Reading a nanobody interface with a DUF4440 protein

The target, a DUF4440 domain-containing protein from Aurantiacibacter (possibly just one domain of it): MFWSKKTPKNTVKRFIDALNKRDFARVEELLADDFRLIDNTGRSLQGRDQCLELLVRLAELIPDYELTATSIVQRGEDILISGSSQTTDRLMGSASQWRARASKEKMLEWQSYARGSGASLIAQVAKSLQ

The starting nanobody: QVQLVESGGGSVQAGGSLRLSCAASGVTFRIKSMGWFRQAPGKQREFVAAISSKGGPTYYADSVKGRFTITRDNAKNTMYLQMDSLKPEDTAVYYCNAFVLLPGDEFDLYWGQGTQVTVSS

Predicted structure:
């Protein structure tokens, strides 16, 4: 399954799987040096180390979070993901869609979308990093 | 609104044990997960342990794995951290936190005021 062909869509699948498994060594290997996270409000964070720290902290704050992708479609350079959270169905602002950019080897960009939420995920997690 | 109150901190010799408690009050049915973080002077607040809302998986920082045990009593809205085989490196202010789902698909993080743990060699 996760050792299938190296394609941008499969890079995204490997990233989701690594996050769900809390395998942050694998997450780090999958992030490009200039990887960018964009949250539900459009706030962004760029850089592998900063983004990794935020992703680790998010997993620490929400230990039973899992993302289930029900559809992954490539549209040009964008990869569109539809799915759900299996743990706290409303935590990511009821996010049911994500957008990614990826190479055959690395995640380049990950954007979360939320319905009806105004809370910035990056801002909320940043409060915990002091 | 959720209020968190830590207790059980104190001073202990290396090799000793302490049990921390974090009692939650307010709109506690919205709490999705609870956890412990700690902060030594001059350092960032670091993760210690967490437990899910369904009494499911527990998670531990590598530095405390095998020595600390997190549990949760949902009937009392209280979380516990049993700390065994304490080391001087465990000296810190320990903070509990709760992750809460709010109306309108918003969330918030609540923190206690912290309790000091001091481990002497």
């Amino acid at each position: 399954m996760f050792w299938s062909k190296k394609t941008p869509k499969n890079t995204v699948k490997r990233f989701i799987d690594a996050l769900n498994k809390r395998d942050f060594a694998r997450v780090e290997e999958l992030l490009a040096d200039d990887f960018r996270l964009i949250d539900n409000t459009g706030r962004s964070l760029q850089g592998r180390d900063q983004c990794l720290e935020l992703l680790v902290r998010l997993a620490e704050l929400i230990p039973d979070y899992e993302l289930t992708a029900t559809s992954i479609v490539q549209r040009g350079e964008d990869i569109l993901i539809s799915g759900s959270s299996q743990t706290t169905d409303r935590l990511m602002g009821s996010a049911s869609q994500w957008r990614a950019r990826a190479s055959k080897e690395k995640m380049l960009e990950w954007q979360s979308y939320a319905r009806g939420s105004g809370a910035s995920l990056i801002a909320q997690v940043a409060k915990s990093l002091q | 609104q959720v209020q968190l109150v830590e207790s059980g901190g104190g001073s202990v010799q290396a090799g000793g044990s302490l049990r921390l408690s974090c009692a939650a009050s307010g709109v506690t049915f919205r709490i999705k997960s609870m956890g412990w973080f700690r902060q030594a002077p001059g350092k960032q607040r670091e993760f210690v342990a967490a437990i899910s809302s369904k009494g499911g998986p527990t998670y531990y920082a590598d530095s405390v794995k095998g020595r600390f045990t997190i549990t949760r009593d949902n009937a009392k809205n209280t979380m516990y951290l049993q700390m065994d085989s304490l080391k001087p490196e465990d000296t810190a202010v320990y903070y509990c936190n709760a992750f809460v789902l709010l109306p309108g698909d918003e969330f918030d993080l609540y923190w206690g005021q912290g309790t000091q743990v001091t481990v002497s060699s």

Both chains are numbered sequentially, without an antibody numbering scheme. The site centres on the target's helical Arg57, Glu60 and Leu61 and the following loop, Ile62 to Asp64. The binder's framework meets that helix, CDR1 and CDR2 meet the loop, and CDR3 reaches across to the target's Leu121 and Gln124.

Every structure and binding effect described here is computed, not measured. Each round mutates the template, meaning the best design so far, and is judged against it. Mutated residues are always the binder's.

Problem 1. Phe107 in CDR3 rests against the target's Leu121 and Gln124. What does Phe107 to Tyr do?

Solution. It gives a predicted loss, and the binder cannot be placed reliably. The added hydroxyl may be poorly accommodated beside the nonpolar Leu121.

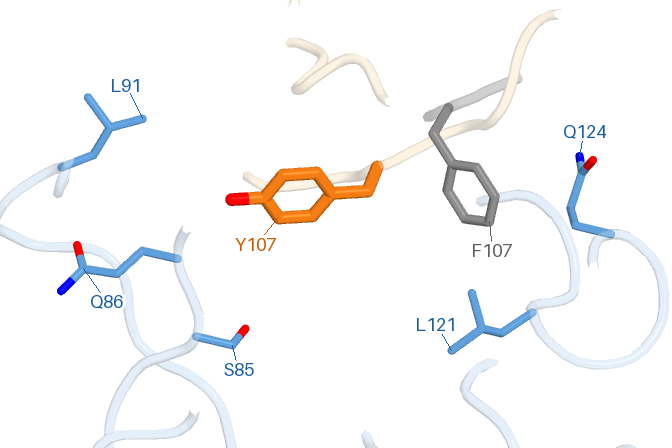
Phe107 to Tyr near target Leu121 and Gln124, with the old side chain gray, the new one orange and target residues blue. Throughout, dashed lines are the polar contacts of just the one model drawn; some don't hold up in repeat predictions, and the text doesn't count them.

Problem 2. Lys32 in CDR1 has no lasting contact with the target. How does Lys32 to Glu fare?

Solution. It ranks far worse, with no dependable binding geometry. Contacts do not explain this, though losing a positive charge could matter at a site bearing acidic residues.

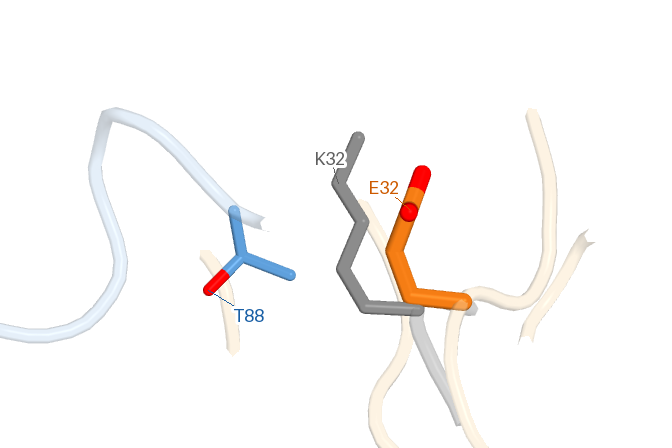
Lys32 to Glu, overlaid near target Thr88.

Problem 3. Lys54 and Gly55 in CDR2 and Leu102 in CDR3 all lack steady target contacts. What follows from Lys54 to Arg, Gly55 to Asn and Leu102 to Arg together?

Solution. The variant scores above the template and replaces it, carrying all three mutations forward. None of the new residues holds a steady contact. Elsewhere, binder Lys32 and Ser52 gain hydrogen bonds to target Thr87 and Asp64 respectively, and binder Ser53 meets target Asp89, while binder Asp105 loses its bond to target Ser94. The benefit may be indirect, and no single mutation can be credited.

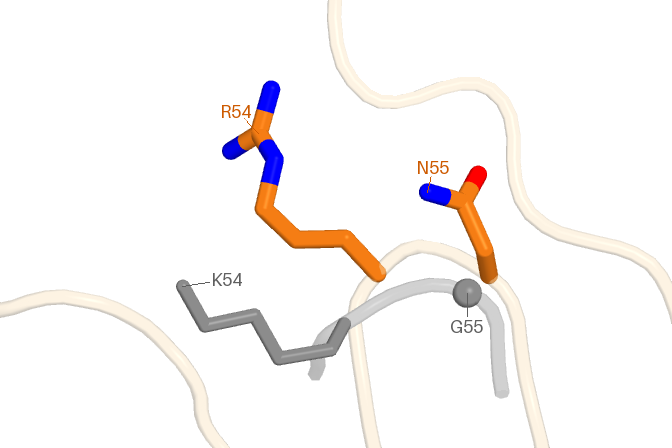
Lys54 to Arg and Gly55 to Asn, overlaid, with no target residue close enough to draw.

Problem 4. Ala50 in CDR2 lies against the target's Pro63. What is the effect of Ala50 to Lys?

Solution. The predicted loss is large, and the placement becomes uncertain. A space that suits a methyl group probably cannot hold a long, charged side chain.

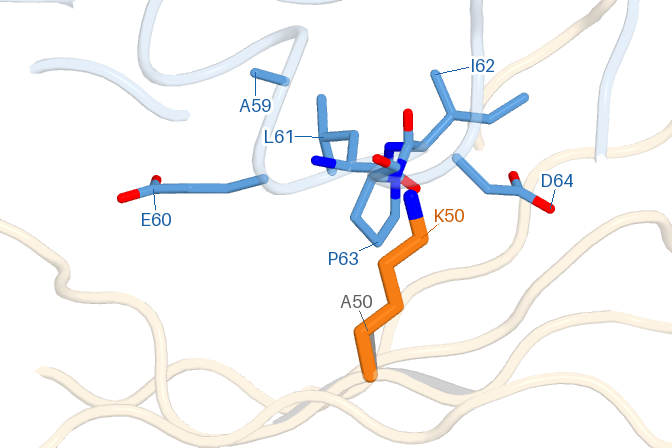
Ala50 to Lys, overlaid beside target Glu60 to Asp64.

Problem 5. In CDR3, Leu101 touches target Met92, Phe107 touches target Tyr65 and Leu121, and Leu109 touches target Leu61 and Gln124. The backbones of Phe107 and Leu109 also hydrogen-bond to Gln124. What happens with Leu101 to Met, Phe107 to Val and Leu109 to Thr?

Solution. Predicted affinity is much lower, and no trustworthy complex emerges. Smaller side chains at 107 and 109 plausibly leave hydrophobic surface uncovered, but the three effects cannot be separated.

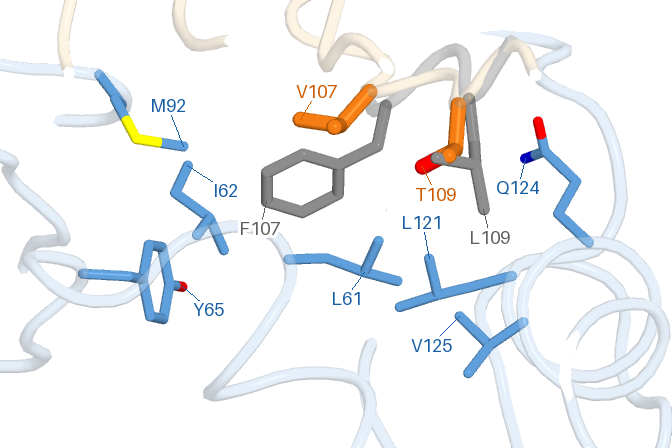
Phe107 to Val and Leu109 to Thr, overlaid near target Leu61, Tyr65, Leu121 and Gln124.

Problem 6. Ser33 in CDR1 hydrogen-bonds to the backbone of target Leu61 and touches Ile62. Where does Ser33 to Val rank?

Solution. It scores far below the template, without a well-defined position on the target. Valine has no hydroxyl to offer, and its branch may crowd the target's backbone.

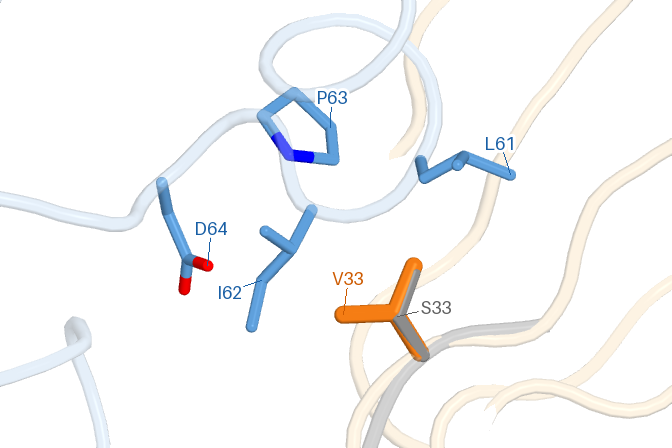
Ser33 to Val, overlaid beside target Leu61 to Asp64.

Problem 7. In CDR2, Ser52 hydrogen-bonds to target Asp64 and Tyr59 lies on target Pro63. In CDR3, Asp105 hydrogen-bonds to target Ser85 and Ser96. What comes of Ser52 to Arg, Tyr59 to Phe and Asp105 to Ser?

Solution. The set is predicted to weaken binding greatly, and the docking is unreliable. Arginine could pair with Asp64 but may be too bulky here, while serine at 105 has less reach than aspartate. Any of the three could be responsible.

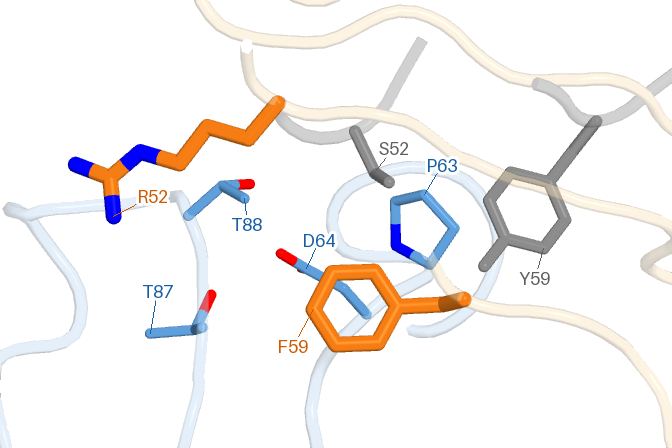
Ser52 to Arg and Tyr59 to Phe near target Pro63 and Asp64.

Problem 8. Ser53 in CDR2 touches the target's Asp89. What does Ser53 to Thr change?

Solution. The design ranks worse. Thr53 keeps no steady target contact, so the extra methyl group may disturb the close approach that serine allows.

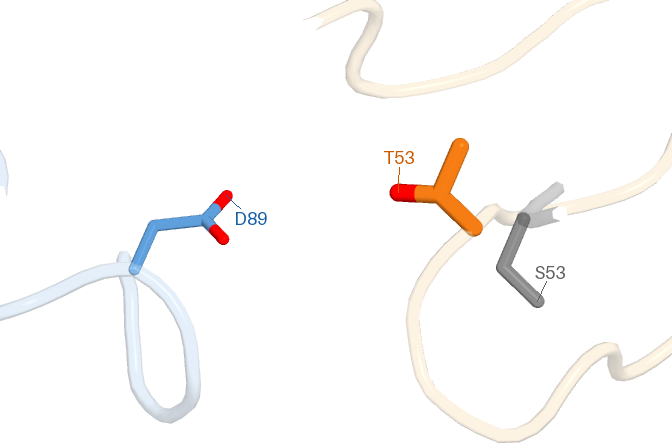
Ser53 to Thr with target Asp89.

Problem 9. Tyr59 meets target Pro63, Leu101 meets target Met92, and Asp105 bonds to target Ser85 and Ser96. How do Tyr59 to Asp, Leu101 to Arg and Asp105 to Ala fare together?

Solution. The result is a large predicted loss, with the binder's position left in doubt. Charges replace side chains that lay on nonpolar partners, and alanine cannot make aspartate's hydrogen bonds. Each is a plausible cause, but none is isolated.

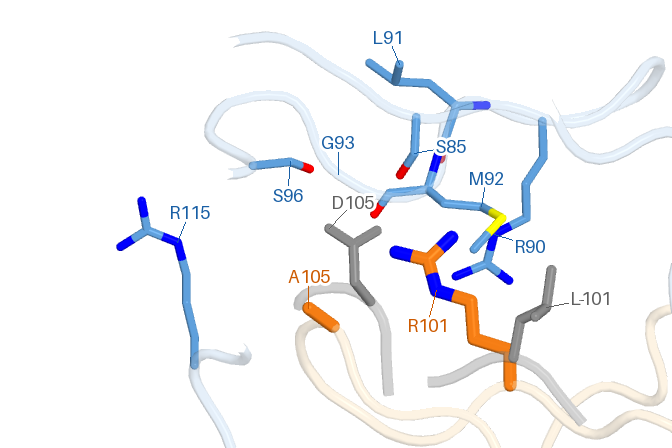
Asp105 to Ala and Leu101 to Arg, overlaid near target Ser85, Met92 and Ser96.

Problem 10. Leu109 contacts target Leu61 and Gln124, and its backbone bonds to Gln124. What is the effect of Leu109 to Phe?

Solution. It is predicted to strengthen binding, and Phe109 joins the template. The ring touches Leu61 and Gln124 and also reaches target Ile62, probably filling this hydrophobic patch more fully.

The binder shifts as well. Its Tyr59, Phe99 and Leu101 gain contacts with target Asp64, Gln86 and Thr87 respectively. Binder Lys32 loses its hydrogen bond to Thr87 and a salt bridge with Asp89, and binder Ser33 loses its bond to the Leu61 backbone. The new packing appears to outweigh these polar losses.

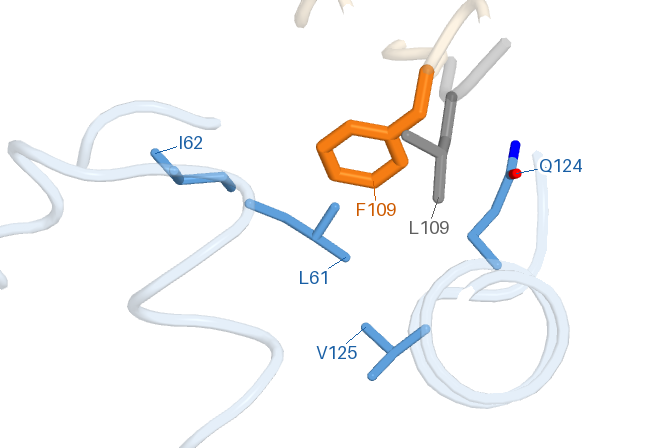
Leu109 to Phe among target Leu61, Ile62, Gln124 and Val125.

Problem 11. Lys32 now only grazes the target's Gln86. What does Lys32 to Tyr do?

Solution. Predicted affinity is far lower. Tyr32 finds no steady partner, and the binder moves: its Phe37 leaves target Arg57, its Phe99 leaves target Gln86, and its Gly104 loses a backbone bond to target Asp89. Glutamate and tyrosine both remove the positive charge, so lysine may help position the binder even with little direct contact.

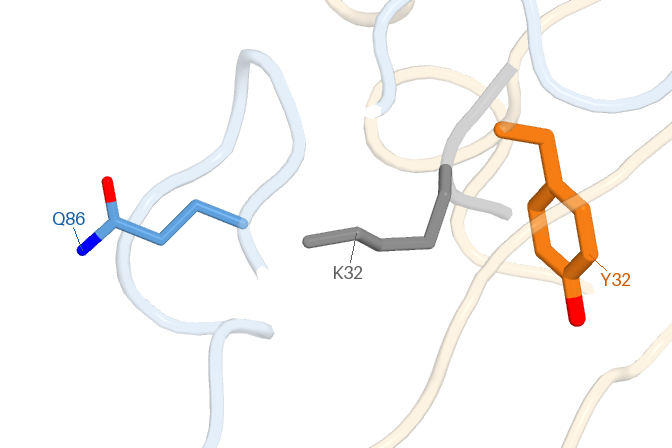
Lys32 to Tyr near target Gln86.

Problem 12. The binder's Pro57, in CDR2, makes no steady target contact. Where does Pro57 to Asn rank?

Solution. It brings a predicted gain and is kept in the template. Asn57 has no steady contact either, but binder Ser52 picks up a hydrogen bond to target Asp64, binder Arg54 meets target Gln86, and binder Glu106 meets target Gly118. Removing proline's backbone constraint may let CDR2 settle more closely.

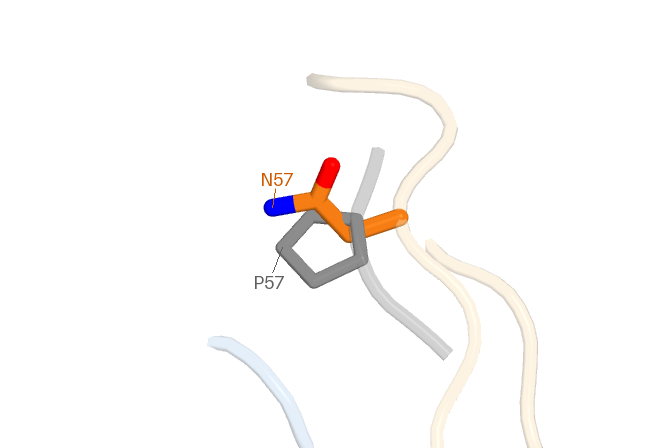
Pro57 to Asn, with no target residue close enough to draw.

Problem 13. Asp105 now touches target Thr88 and Ala114 and hydrogen-bonds to Ser96 and the Asp89 backbone. What follows from Asp105 to Arg?

Solution. The variant scores below the template. Arg105 instead touches target Ser94 and bonds to the Ala95 backbone. Binder Gly104 loses its backbone bonds to target Asp89 and Gly116, and binder Arg54 leaves Gln86. Aspartate's short, hydrogen-bond-accepting side chain likely seats the tip of CDR3, which also fits the earlier sets containing serine or alanine here.

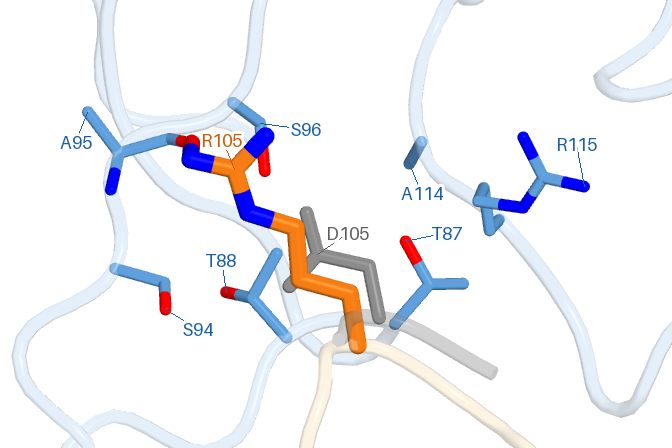
Asp105 to Arg near target Thr88, Ser94, Ala95, Ser96 and Ala114.

Problem 14. Ser52 hydrogen-bonds to target Asp64. Arg54 forms a salt bridge with Asp64 and bonds to the target's Gln86 backbone, while Tyr59 covers Pro63 and Asp64. What happens with Ser52 to Phe, Arg54 to Tyr and Tyr59 to Phe?

Solution. The combination ranks far worse and yields no credible docking. Asp64 would lose its hydrogen-bond and charge partners and face bulky rings instead. That is a likely cost, though the mutations are not tested separately.

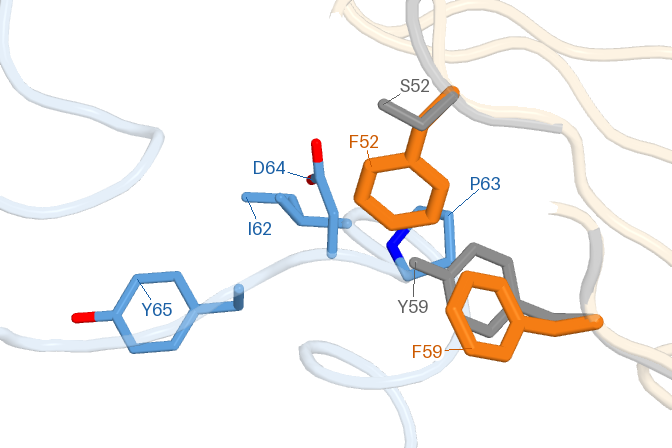
Tyr59 to Phe and Ser52 to Phe, overlaid beside target Ile62 to Tyr65.

Problem 15. Ser52 and Tyr59 hold those same contacts, and Phe99 in CDR3 lies against target Ile62, Gln86 and Thr87. How do Ser52 to Asn, Tyr59 to Ser and Phe99 to Leu fare?

Solution. A large predicted loss follows, and the arrangement of the complex is uncertain. Removing both rings probably thins the packing around Ile62 and Pro63, and asparagine may fit less well than serine. The individual shares are unknown.

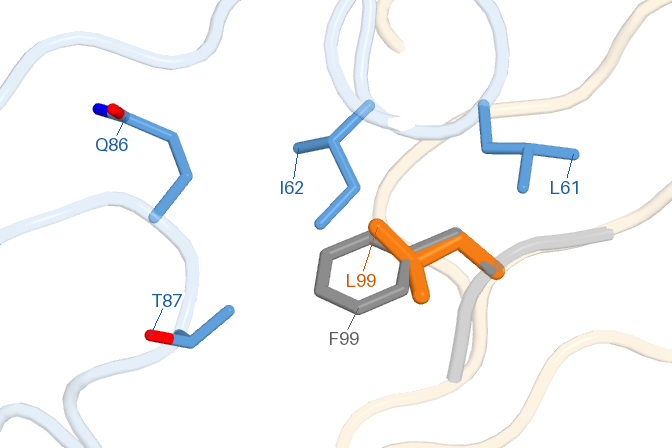
Phe99 to Leu, overlaid near target Leu61, Ile62, Gln86 and Thr87.

Problem 16. Asp108 in CDR3 hydrogen-bonds to the target's Gln124. What does Asp108 to Glu change?

Solution. Predicted affinity is about the same, and the template keeps Asp108. Glu108 only brushes Gln124, which suggests that this hydrogen bond contributes little.

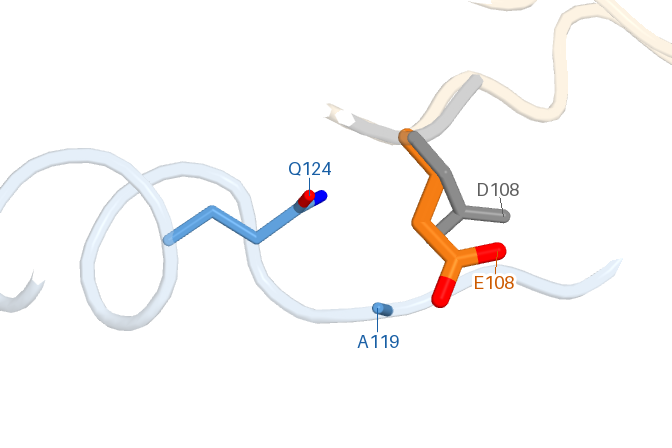
Asp108 to Glu near target Ala119 and Gln124.

The best design overall comes from round 12 and carries Lys54 to Arg, Gly55 to Asn, Pro57 to Asn, Leu102 to Arg and Leu109 to Phe. It ranks far better than the start, and its interface is predicted with confidence.

Its sequence: QVQLVESGGGSVQAGGSLRLSCAASGVTFRIKSMGWFRQAPGKQREFVAAISSRNGNTYYADSVKGRFTITRDNAKNTMYLQMDSLKPEDTAVYYCNAFVLRPGDEFDFYWGQGTQVTVSS

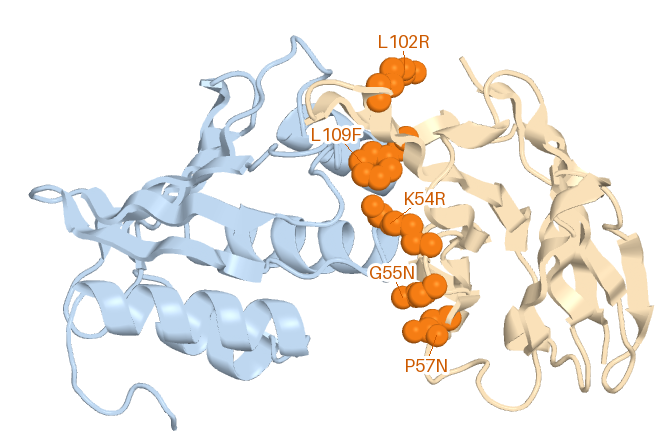
The final complex, with the target pale blue, the binder pale orange and side chains that differ from the start as orange spheres.

For this target, the predictions favor broad hydrophobic cover of Leu61, Ile62 and Leu121. The binder supplies it through Phe109, Phe107 and Phe99, supported by framework Phe37 and Trp111. Phenylalanine is preferred to leucine at 109 and to tyrosine at 107. Around the target's Pro63, the preference is for small binder residues, Ser33 and Ala50, with Tyr59 alongside.

The target's Asp64 is met by the hydroxyl of binder Ser52 and the positive charge of binder Arg54, and the target's Ser96 by binder Asp105. The evidence for positions 52, 54, 59 and 99 rests on contacts and combined mutations, so it is less certain. Away from steady contacts, the predictions favor Lys32, Ser53 and asparagine over proline at 57, while 108 accepts either acidic residue.

They disfavor added bulk at 33, 50 and 53, charge reversal at 32 or 105, and mutating several contacting residues at once.